# Nanobody design against the antiterminator Rof

The target is the transcriptional antiterminator Rof from a Gammaproteobacteria bacterium.

Target sequence: MTDYVPIDCDQHSVLELLAMRRVPVTLEGVDEQGEACRLQGVVCDVVTRDGGEYLVLACADRRISTRLDRISVLLGGHDDVLWRQKNGNHD

Starting nanobody, numbered sequentially along the chain: EVQLAESGGGLVEPGGSLRLSCAASGRISDLLSMGWGRQAPGKQRELVATIFNDGETKYVDSVKGRFTISRDNAKNTVYLQMNSLKPEDTAVYYCNALGVLPDGLLERSWGQGTQVTVSS

In silico complex, binder last:
């Protein structure tokens, strides 16, 4: 079962650009159970699977997939905010 | 799969201290975080403290300054030092760990829980 609601087009386009440029990020967000998660890696893809869309990070020895609606913020070097989730705002 | 074994719970007077331990075993090479949640009678489980594999920590506001999470990477064990305990801290405390599955998806596992009771 999927409860995924697609994110804003402009936000999606930013993620695709980060993947094209292989940008290193720190990802903060929540897991399927709503609990905090934090991981570091290089953005390498945006993929569709199982009725949702996922950001794929290359992390050390693996690739990790995080559903786009569960990502809160992507931070770059020096903790610059590269991307921030709009879902859950009043729009 | 990851197995989690909690210990250190018990009965303590207000103002006292306890130290909880949680040892992880099984498929532990892919853990991104370990932490603690708690559930008081009649309430939903709430996250208490998390330590991420980059060393960053996160706490629920009600325990900041009183609880400290730490990790012994050699033993794959996380600790929760609980100081200045209050009756409101009474709950079953559950260890959790966030791991990465072979297909790249995340999976959070929970332990069986250990009772902490703060009572005069």
């Amino acid at each position: 079962m999927t409860d995924y609601v697609p994110i804003d087009c402009d936000q999606h386009s930013v993620l695709e650009l980060l993947a094209m440029r292989r940008v290193p990020v720190t990802l903060e967000g929540v897991d399927e159970q709503g609990e905090a998660c934090r991981l570091q890696g290089v953005v390498c893809d945006v993929v569709t699977r199982d009725g949702g869309e996922y950001l794929v990070l290359a992390c050390a020895d693996r690739r990790i997939s995080t559903r786009l609606d569960r990502i809160s913020v992507l931070l770059g070097g020096h903790d610059d905010v590269l991307w921030r989730q709009k879902n859950g705002n009043h729009d | 799969e990851v197995q989690l074994a909690e210990s250190g719970g018990g009965l303590v007077e207000p103002g006292g201290s306890l130290r909880l331990s949680c040892a992880a075993s099984g498929r532990i090479s892919d853990l991104l975080s370990m932490g603690w949640g708690r559930q008081a009678p009649g309430k939903q489980r709430e996250l208490v403290a998390t330590i991420f594999n980059d060393g960053e920590t996160k706490y629920v506001d009600s325990v900041k300054g009183r609880f400290t999470i730490s990790r012994d990477n050699a033993k794959n064990t996380v600790y929760l030092q609980m100081n200045s305990l209050k009756p409101e801290d009474t709950a079953v405390y559950y260890c959790n760990a966030l791991g990465v599955l072979p297909d790249g998806l995340l999976e959070r596992s929970w332990g069986q829980g250990t009772q902490v009771t703060v009572s005069s």

All structures and all rises or falls in binding described here are computed predictions that no measurement has confirmed.

## CDR2 and CDR3 against the target's strands

The first design is D54S/L98F. In the starting nanobody, which is the initial incumbent, Asp54 of CDR2 forms a salt bridge with Rof's Arg38, and Leu98 of CDR3 rests against Rof's Asp31 and Cys37. Computed binding goes down sharply, and the nanobody has no reliable placement on the target. Losing the charge pair or crowding position 98 with a ring could be responsible, but this design cannot separate the two.

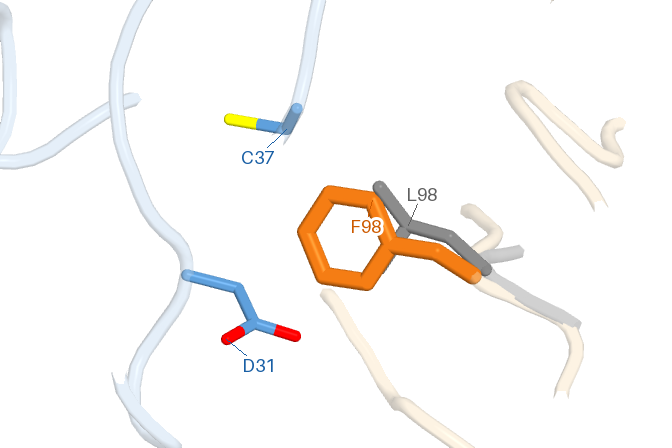
L98F overlaid on the earlier pose near Rof's Asp31 and Cys37, with the old side chain gray, the new one orange and target residues blue. Only one of the repeated predictions is pictured each time, with dashes for its possible hydrogen bonds; a bond that most other predictions lack is treated as absent in the text.

L106S changes a CDR3 leucine that lies against the target's Ile64. Computed binding goes down, and the pose becomes uncertain. Serine is short and polar, so it probably leaves a hydrophobic patch poorly covered.

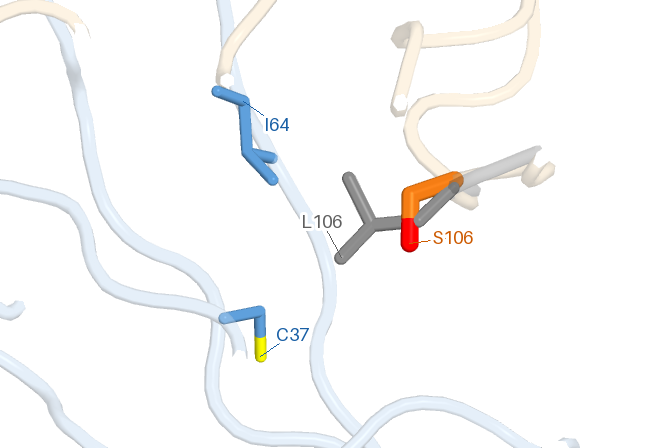
L106S beside Rof's Cys37 and Ile64.

Phe52 in CDR2 covers the strand formed by Rof's Ala36, Cys37 and Arg38, and F52G removes its side chain. The result is a large drop in computed binding, with no dependable model of the complex. The flat ring likely supplies a broad contact surface that glycine cannot replace.

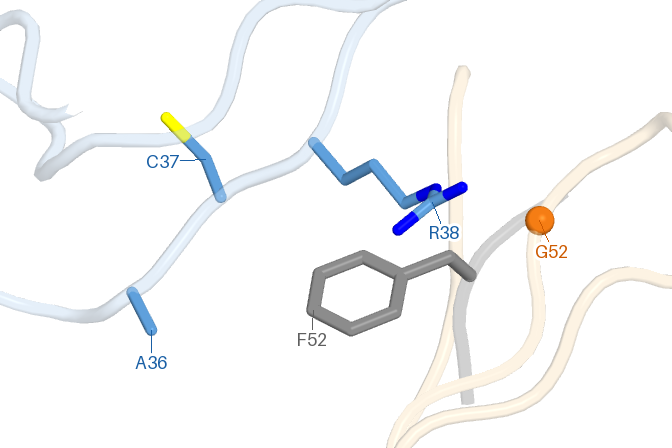
F52G beside Rof's Ala36, Cys37 and Arg38.

L98M replaces the leucine next to the target's Asp31 and Cys37. Computed binding falls steeply, leaving no trustworthy pose. Methionine is similar in size and also hydrophobic, which suggests that leucine's branched shape matters here.

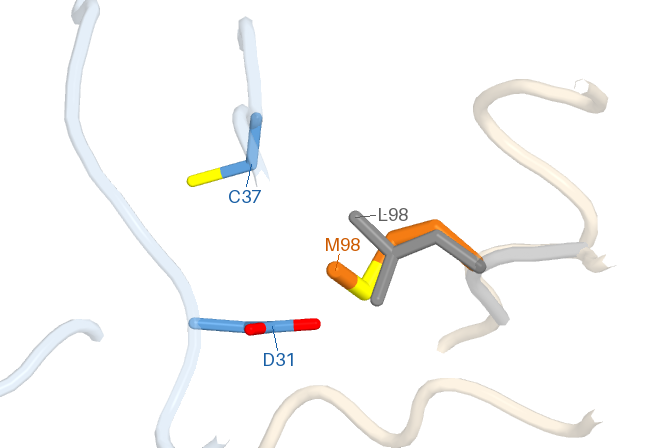
L98M beside Rof's Asp31 and Cys37.

Next comes G104P, at a CDR3 glycine whose backbone hydrogen-bonds to the backbone of Rof's Ser65. Computed binding goes far down, and the complex cannot be modelled with confidence. Proline lacks an amide hydrogen and restricts backbone angles, and either property could disrupt this pairing.

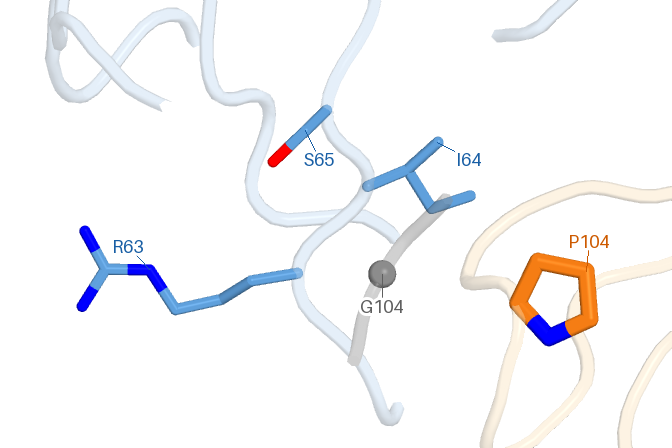
G104P overlaid on the earlier pose, with Rof's Arg63, Ile64 and Ser65.

L98F is now tested alone, again at the contact with the target's Asp31 and Cys37. It lowers computed binding greatly and yields no settled pose. The ring, perhaps too bulky for the site, is therefore enough to account for the first design's result, and the effect of D54S remains unknown.

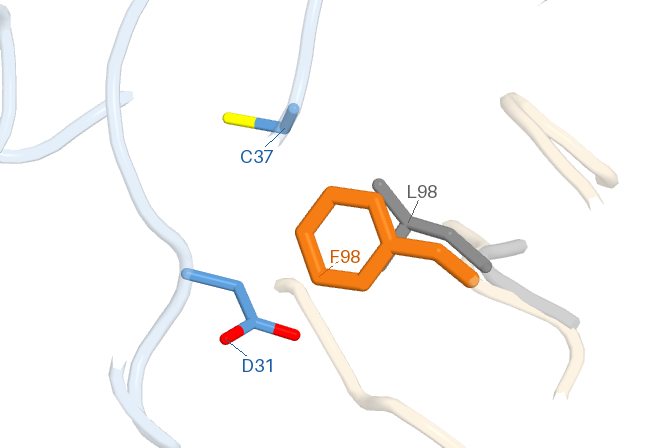
L98F overlaid on the earlier pose, with Rof's Asp31 and Cys37.

With L106F, an aromatic side chain replaces the leucine touching Rof's Ile64. Computed binding goes down by a wide margin, and the placement is unreliable. Since serine also does poorly, the position seems to need a hydrophobic group of a particular size and shape.

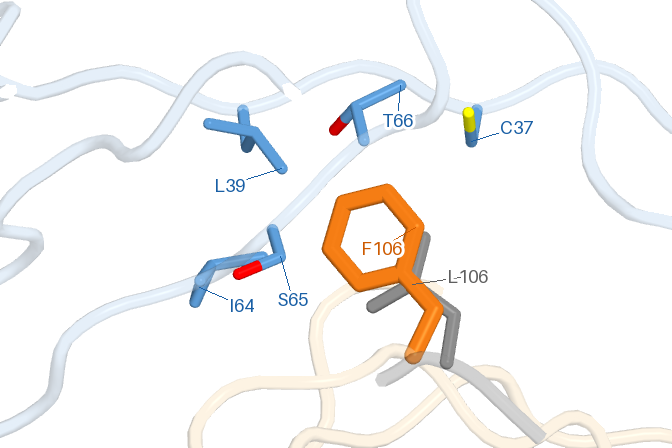
L106F among Rof's Cys37, Leu39, Ile64, Ser65 and Thr66.

R108H alters a CDR3 arginine that forms a salt bridge with the target's Asp31, leans on its Glu35 and hydrogen-bonds to its Ala36 backbone. A large fall in computed binding follows, with no credible pose. Histidine is shorter and mostly uncharged, so it probably cannot serve this acidic patch as arginine does.

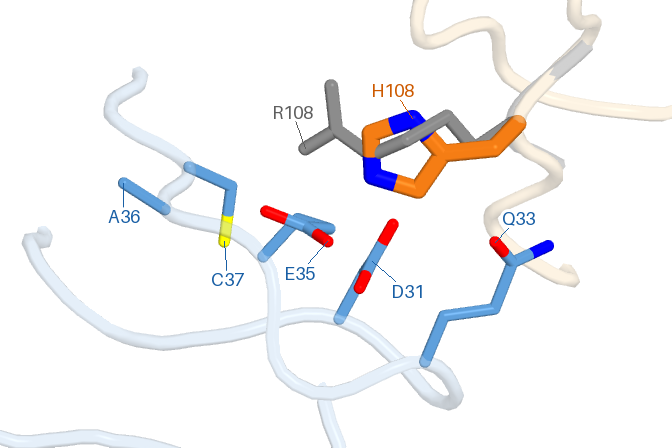
R108H overlaid on the earlier pose, with Rof's Asp31, Gln33, Glu35, Ala36 and Cys37.

## CDR1 and the flank of CDR2

L32V shortens a CDR1 side chain that touches Rof's Leu39 and Ile64. Computed binding goes up, and this design becomes the incumbent. Val32 keeps only the Leu39 contact. Elsewhere, the nanobody loses the hydrogen bonds from its Leu101 backbone to Rof's Arg62 and from its Trp110 to Rof's Gln33, along with the contact between its Arg108 and Rof's Glu35. These losses do not explain the gain, though a smaller side chain may ease crowding.

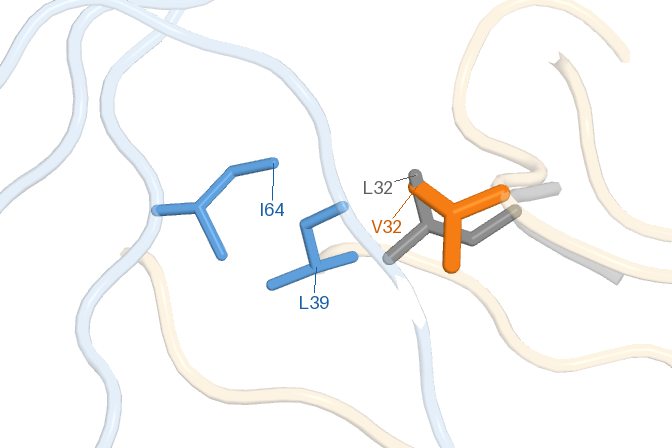
L32V beside Rof's Leu39 and Ile64.

K58R/G99A combines a mutation at Lys58 of CDR2, which touches the target's Ala36, with one at Gly99 of CDR3, which has no consistent target contact. Computed binding rises again, and both mutations join L32V in the incumbent. Arg58 forms a salt bridge with Rof's Glu28, although it also sits near the like-charged Arg38 of Rof. Ala99 makes no lasting contact, while the nanobody's Leu106 now reaches the target's Leu39. The new charge pair may help, as may a stiffer CDR3, but neither mutation is tested alone.

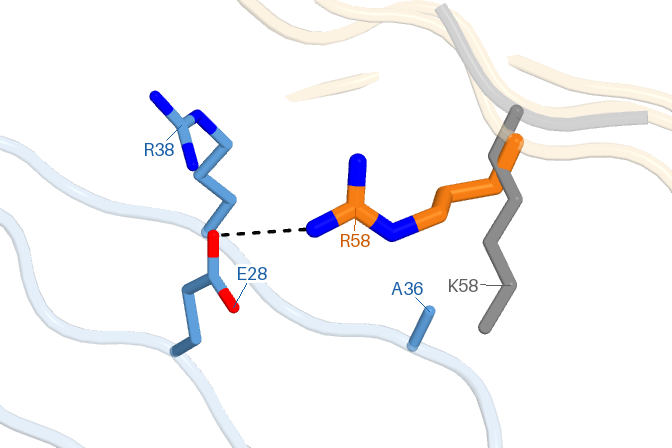
K58R with Rof's Glu28, Ala36 and Arg38.

## The Arg38 strand and the CDR3 contacts

F52I puts a branched aliphatic group in place of the ring over the target's Ala36, Cys37 and Arg38. Against the new incumbent, computed binding goes down heavily, and no pose is well supported. Taken with F52G, this suggests that the site needs a flat aromatic surface and that hydrophobicity alone is insufficient.

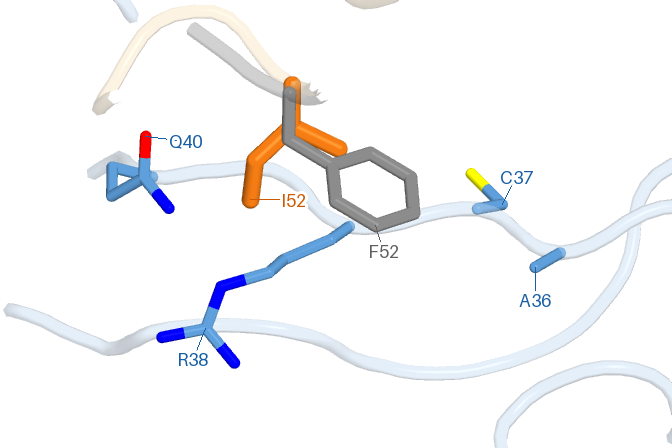
F52I overlaid on the earlier pose, with Rof's Ala36, Cys37, Arg38 and Gln40.

F52W/L105F enlarges that same ring and also the CDR3 leucine lying against Rof's Arg49 and Tyr54. Computed binding goes down. Trp52 touches the target's Arg38 and hydrogen-bonds to its backbone, but gives up Ala36 and Cys37. Phe105 keeps the leucine's partners and adds Rof's Ser65. The nanobody's Arg108 gains a backbone hydrogen bond with Rof's Gln33, while its Asp54 loses close packing with Rof's Arg38 and both packing and hydrogen bonding with Rof's Gln40. The added bulk may displace CDR2, though the decline cannot be assigned to either mutation.

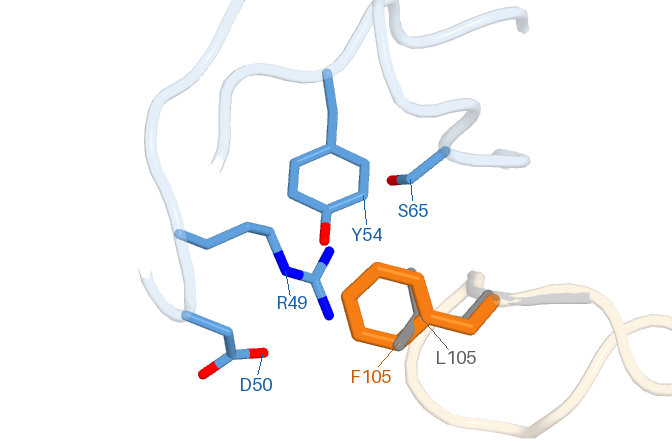
L105F with Rof's Arg49, Asp50, Tyr54 and Ser65.

R58G/R108H replaces the nanobody arginines that pair with Rof's Glu28 and Asp31, respectively. Computed binding drops a long way, and the binding mode is unresolved. R108H alone had a similar effect earlier, so this says little about the value of Arg58.

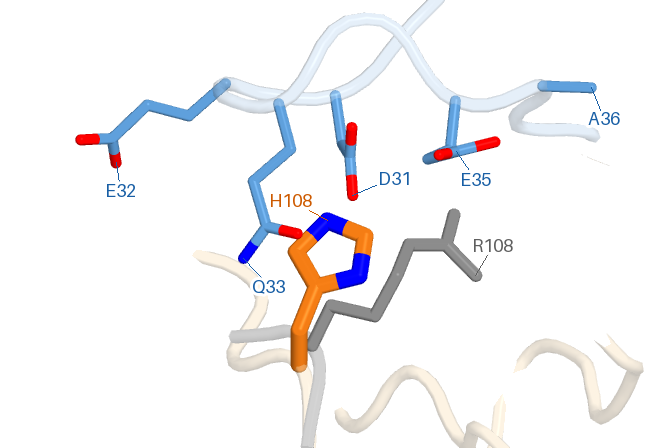
R108H overlaid on the earlier pose, with Rof's Asp31, Glu32, Gln33, Glu35 and Ala36.

The nanobody's Leu106, which now touches both Leu39 and Ile64 of the target, is swapped for its isomer in L106I. Computed binding is much lower, with no convincing pose. Isoleucine has the same volume but branches closer to the backbone. Together with the serine and phenylalanine results, this points to a close fit around leucine's shape.

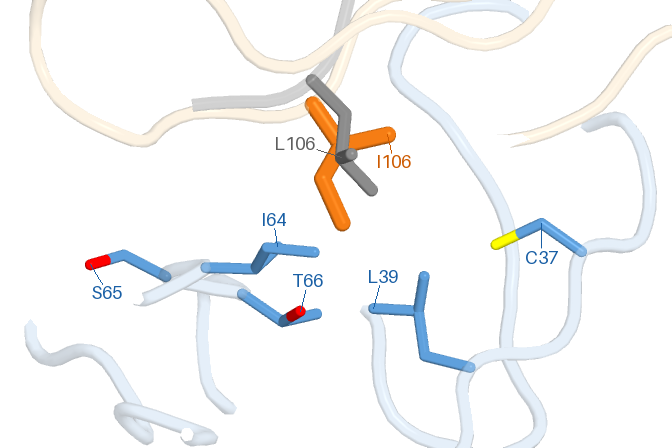
L106I among Rof's Cys37, Leu39, Ile64, Ser65 and Thr66.

S29R/R108E changes Ser29 of CDR1, which only grazes Rof's Arg62, and Arg108, which engages Rof's Asp31, Glu35 and Ala36. Computed binding goes down drastically, and the nanobody cannot be placed reliably. Both mutations could bring like charges together, Arg29 near the target's Arg62 and Glu108 near its Asp31. The earlier sensitivity of position 108 makes R108E the stronger suspect, without proving it.

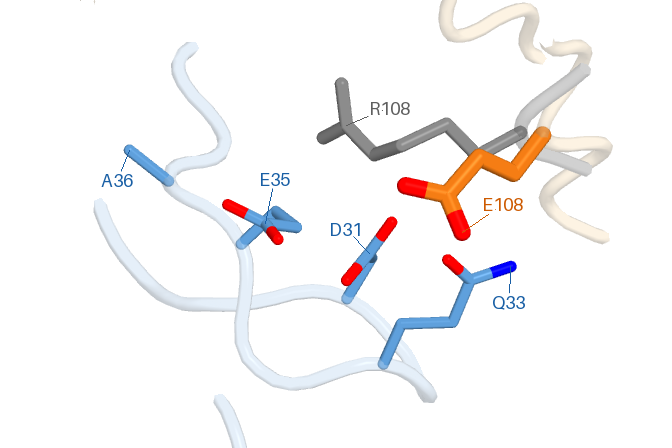
R108E overlaid on the earlier pose, with Rof's Asp31, Gln33, Glu35 and Ala36.

## Around Rof's Arg38, Cys37 and Arg62

E56Y replaces a CDR2 glutamate that lies alongside the target's Arg38. Computed binding is essentially unchanged, so the incumbent keeps Glu56. Tyr56 touches the same arginine, and the nanobody's Arg58 is no longer close to that positive charge. Position 56 appears to offer a contact surface for which a negative charge is optional.

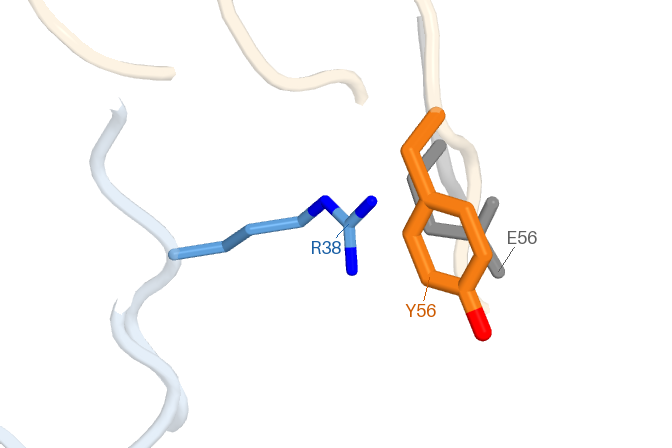
E56Y beside Rof's Arg38.

F52Y adds a hydroxyl to the ring covering Rof's Ala36, Cys37 and Arg38. Computed binding goes up, and Tyr52 enters the incumbent. The ring now contacts only Arg38 of that strand. The nanobody's Arg108 gains a backbone hydrogen bond with Rof's Gln33, and its Asp54 loses close packing with Rof's Arg38 but keeps the salt bridge. Tyrosine preserves the flat ring that glycine and isoleucine lack, and it may suit an arginine neighbour better than phenylalanine. The contacts do not settle the reason, since the Gln33 bond also appears in F52W/L105F.

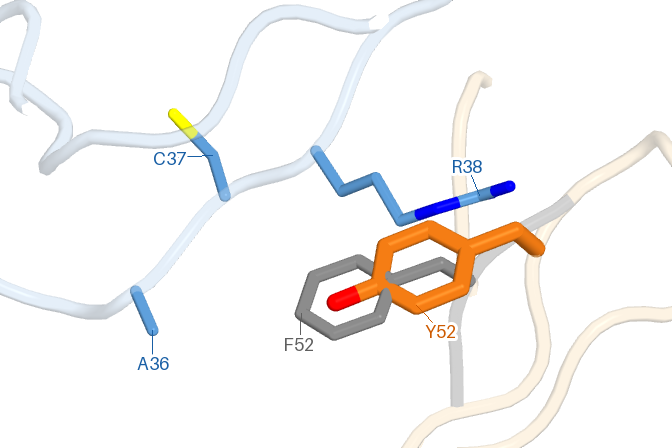
F52Y beside Rof's Ala36, Cys37 and Arg38.

L98S shrinks a leucine that by now only brushes the target's Asp31 and Cys37. Computed binding falls sharply, and the pose is again uncertain. Such light contact hardly explains so large an effect. Because phenylalanine and methionine also do badly, Leu98 may help hold CDR3 in shape.

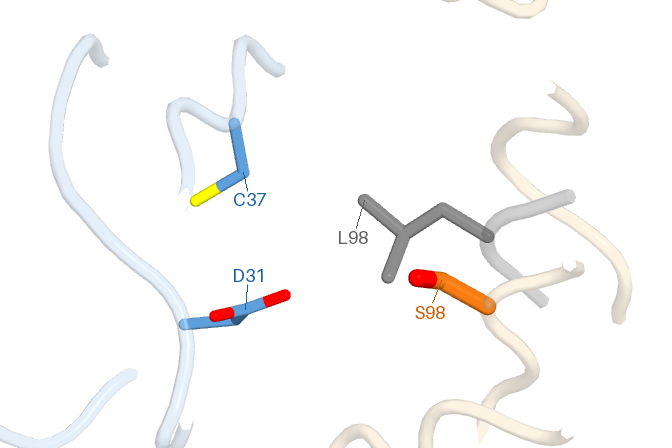
L98S beside Rof's Asp31 and Cys37.

S29D introduces a negative charge at the CDR1 serine that skims Rof's Arg62. Computed binding stays about level, and the incumbent retains Ser29. Asp29 makes the same faint contact and forms no salt bridge, probably because it sits too far out on the rim.

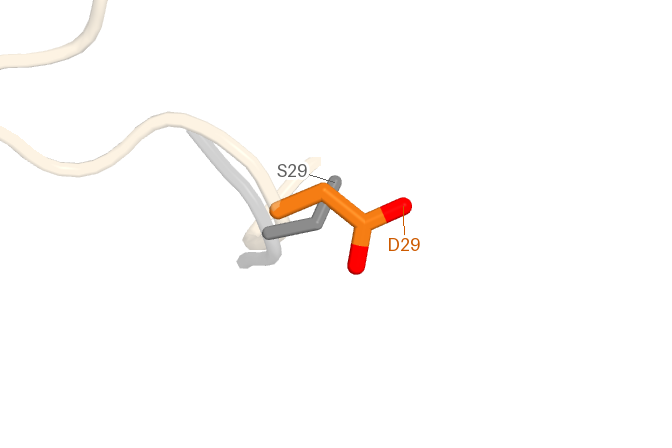
S29D, with no target residue close enough to be drawn.

## The resulting interface

The best design overall is L32V/F52Y/K58R/G99A. Its computed binding is far above that of the starting nanobody, and its interface is predicted with confidence.

Final sequence: EVQLAESGGGLVEPGGSLRLSCAASGRISDLVSMGWGRQAPGKQRELVATIYNDGETRYVDSVKGRFTISRDNAKNTVYLQMNSLKPEDTAVYYCNALAVLPDGLLERSWGQGTQVTVSS

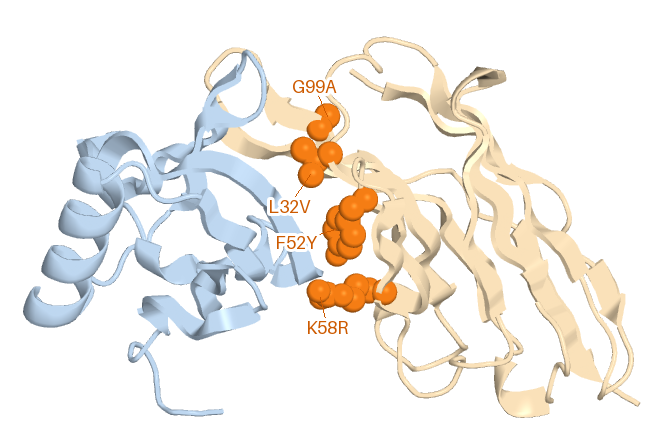
The final complex, with Rof pale blue, the nanobody pale orange and side chains that differ from the start shown as orange spheres.

The predictions favor a CDR3 that keeps its starting chemistry at the main contacts. The nanobody's Leu106 covers Rof's Leu39 and Ile64, its Gly104 pairs with the backbone of Rof's Ser65, and its Arg108 engages Rof's Asp31, Gln33, Glu35 and Ala36. Leu98 appears just as necessary despite its slight contact with the target.

Over Rof's Arg38, the predictions favor an aromatic ring at binder position 52, with tyrosine the best of those tried. Valine is preferred to leucine at position 32, against Rof's Leu39. Arg58, paired with Rof's Glu28, is favored together with Ala99, though their separate contributions are unknown.

Other modelled contacts have no test of their own. The nanobody's Asp30, Asp54 and Asp103 form salt bridges with Rof's Arg62, Arg38 and Arg49, respectively. Its Val100 touches Rof's Ile64, and its Leu105 lies against Rof's Arg49 and Tyr54. From the framework, Leu47 and Trp110 meet the target's Glu35, and Trp110 again hydrogen-bonds to the target's Gln33.

Binder positions 29 and 56 show some freedom, accepting aspartate and tyrosine, respectively, with little predicted change. The predictions argue against removing the ring at position 52, putting proline at 104, giving up the arginine at 108, or replacing the leucines at 98 and 106, even with hydrophobic residues of similar size.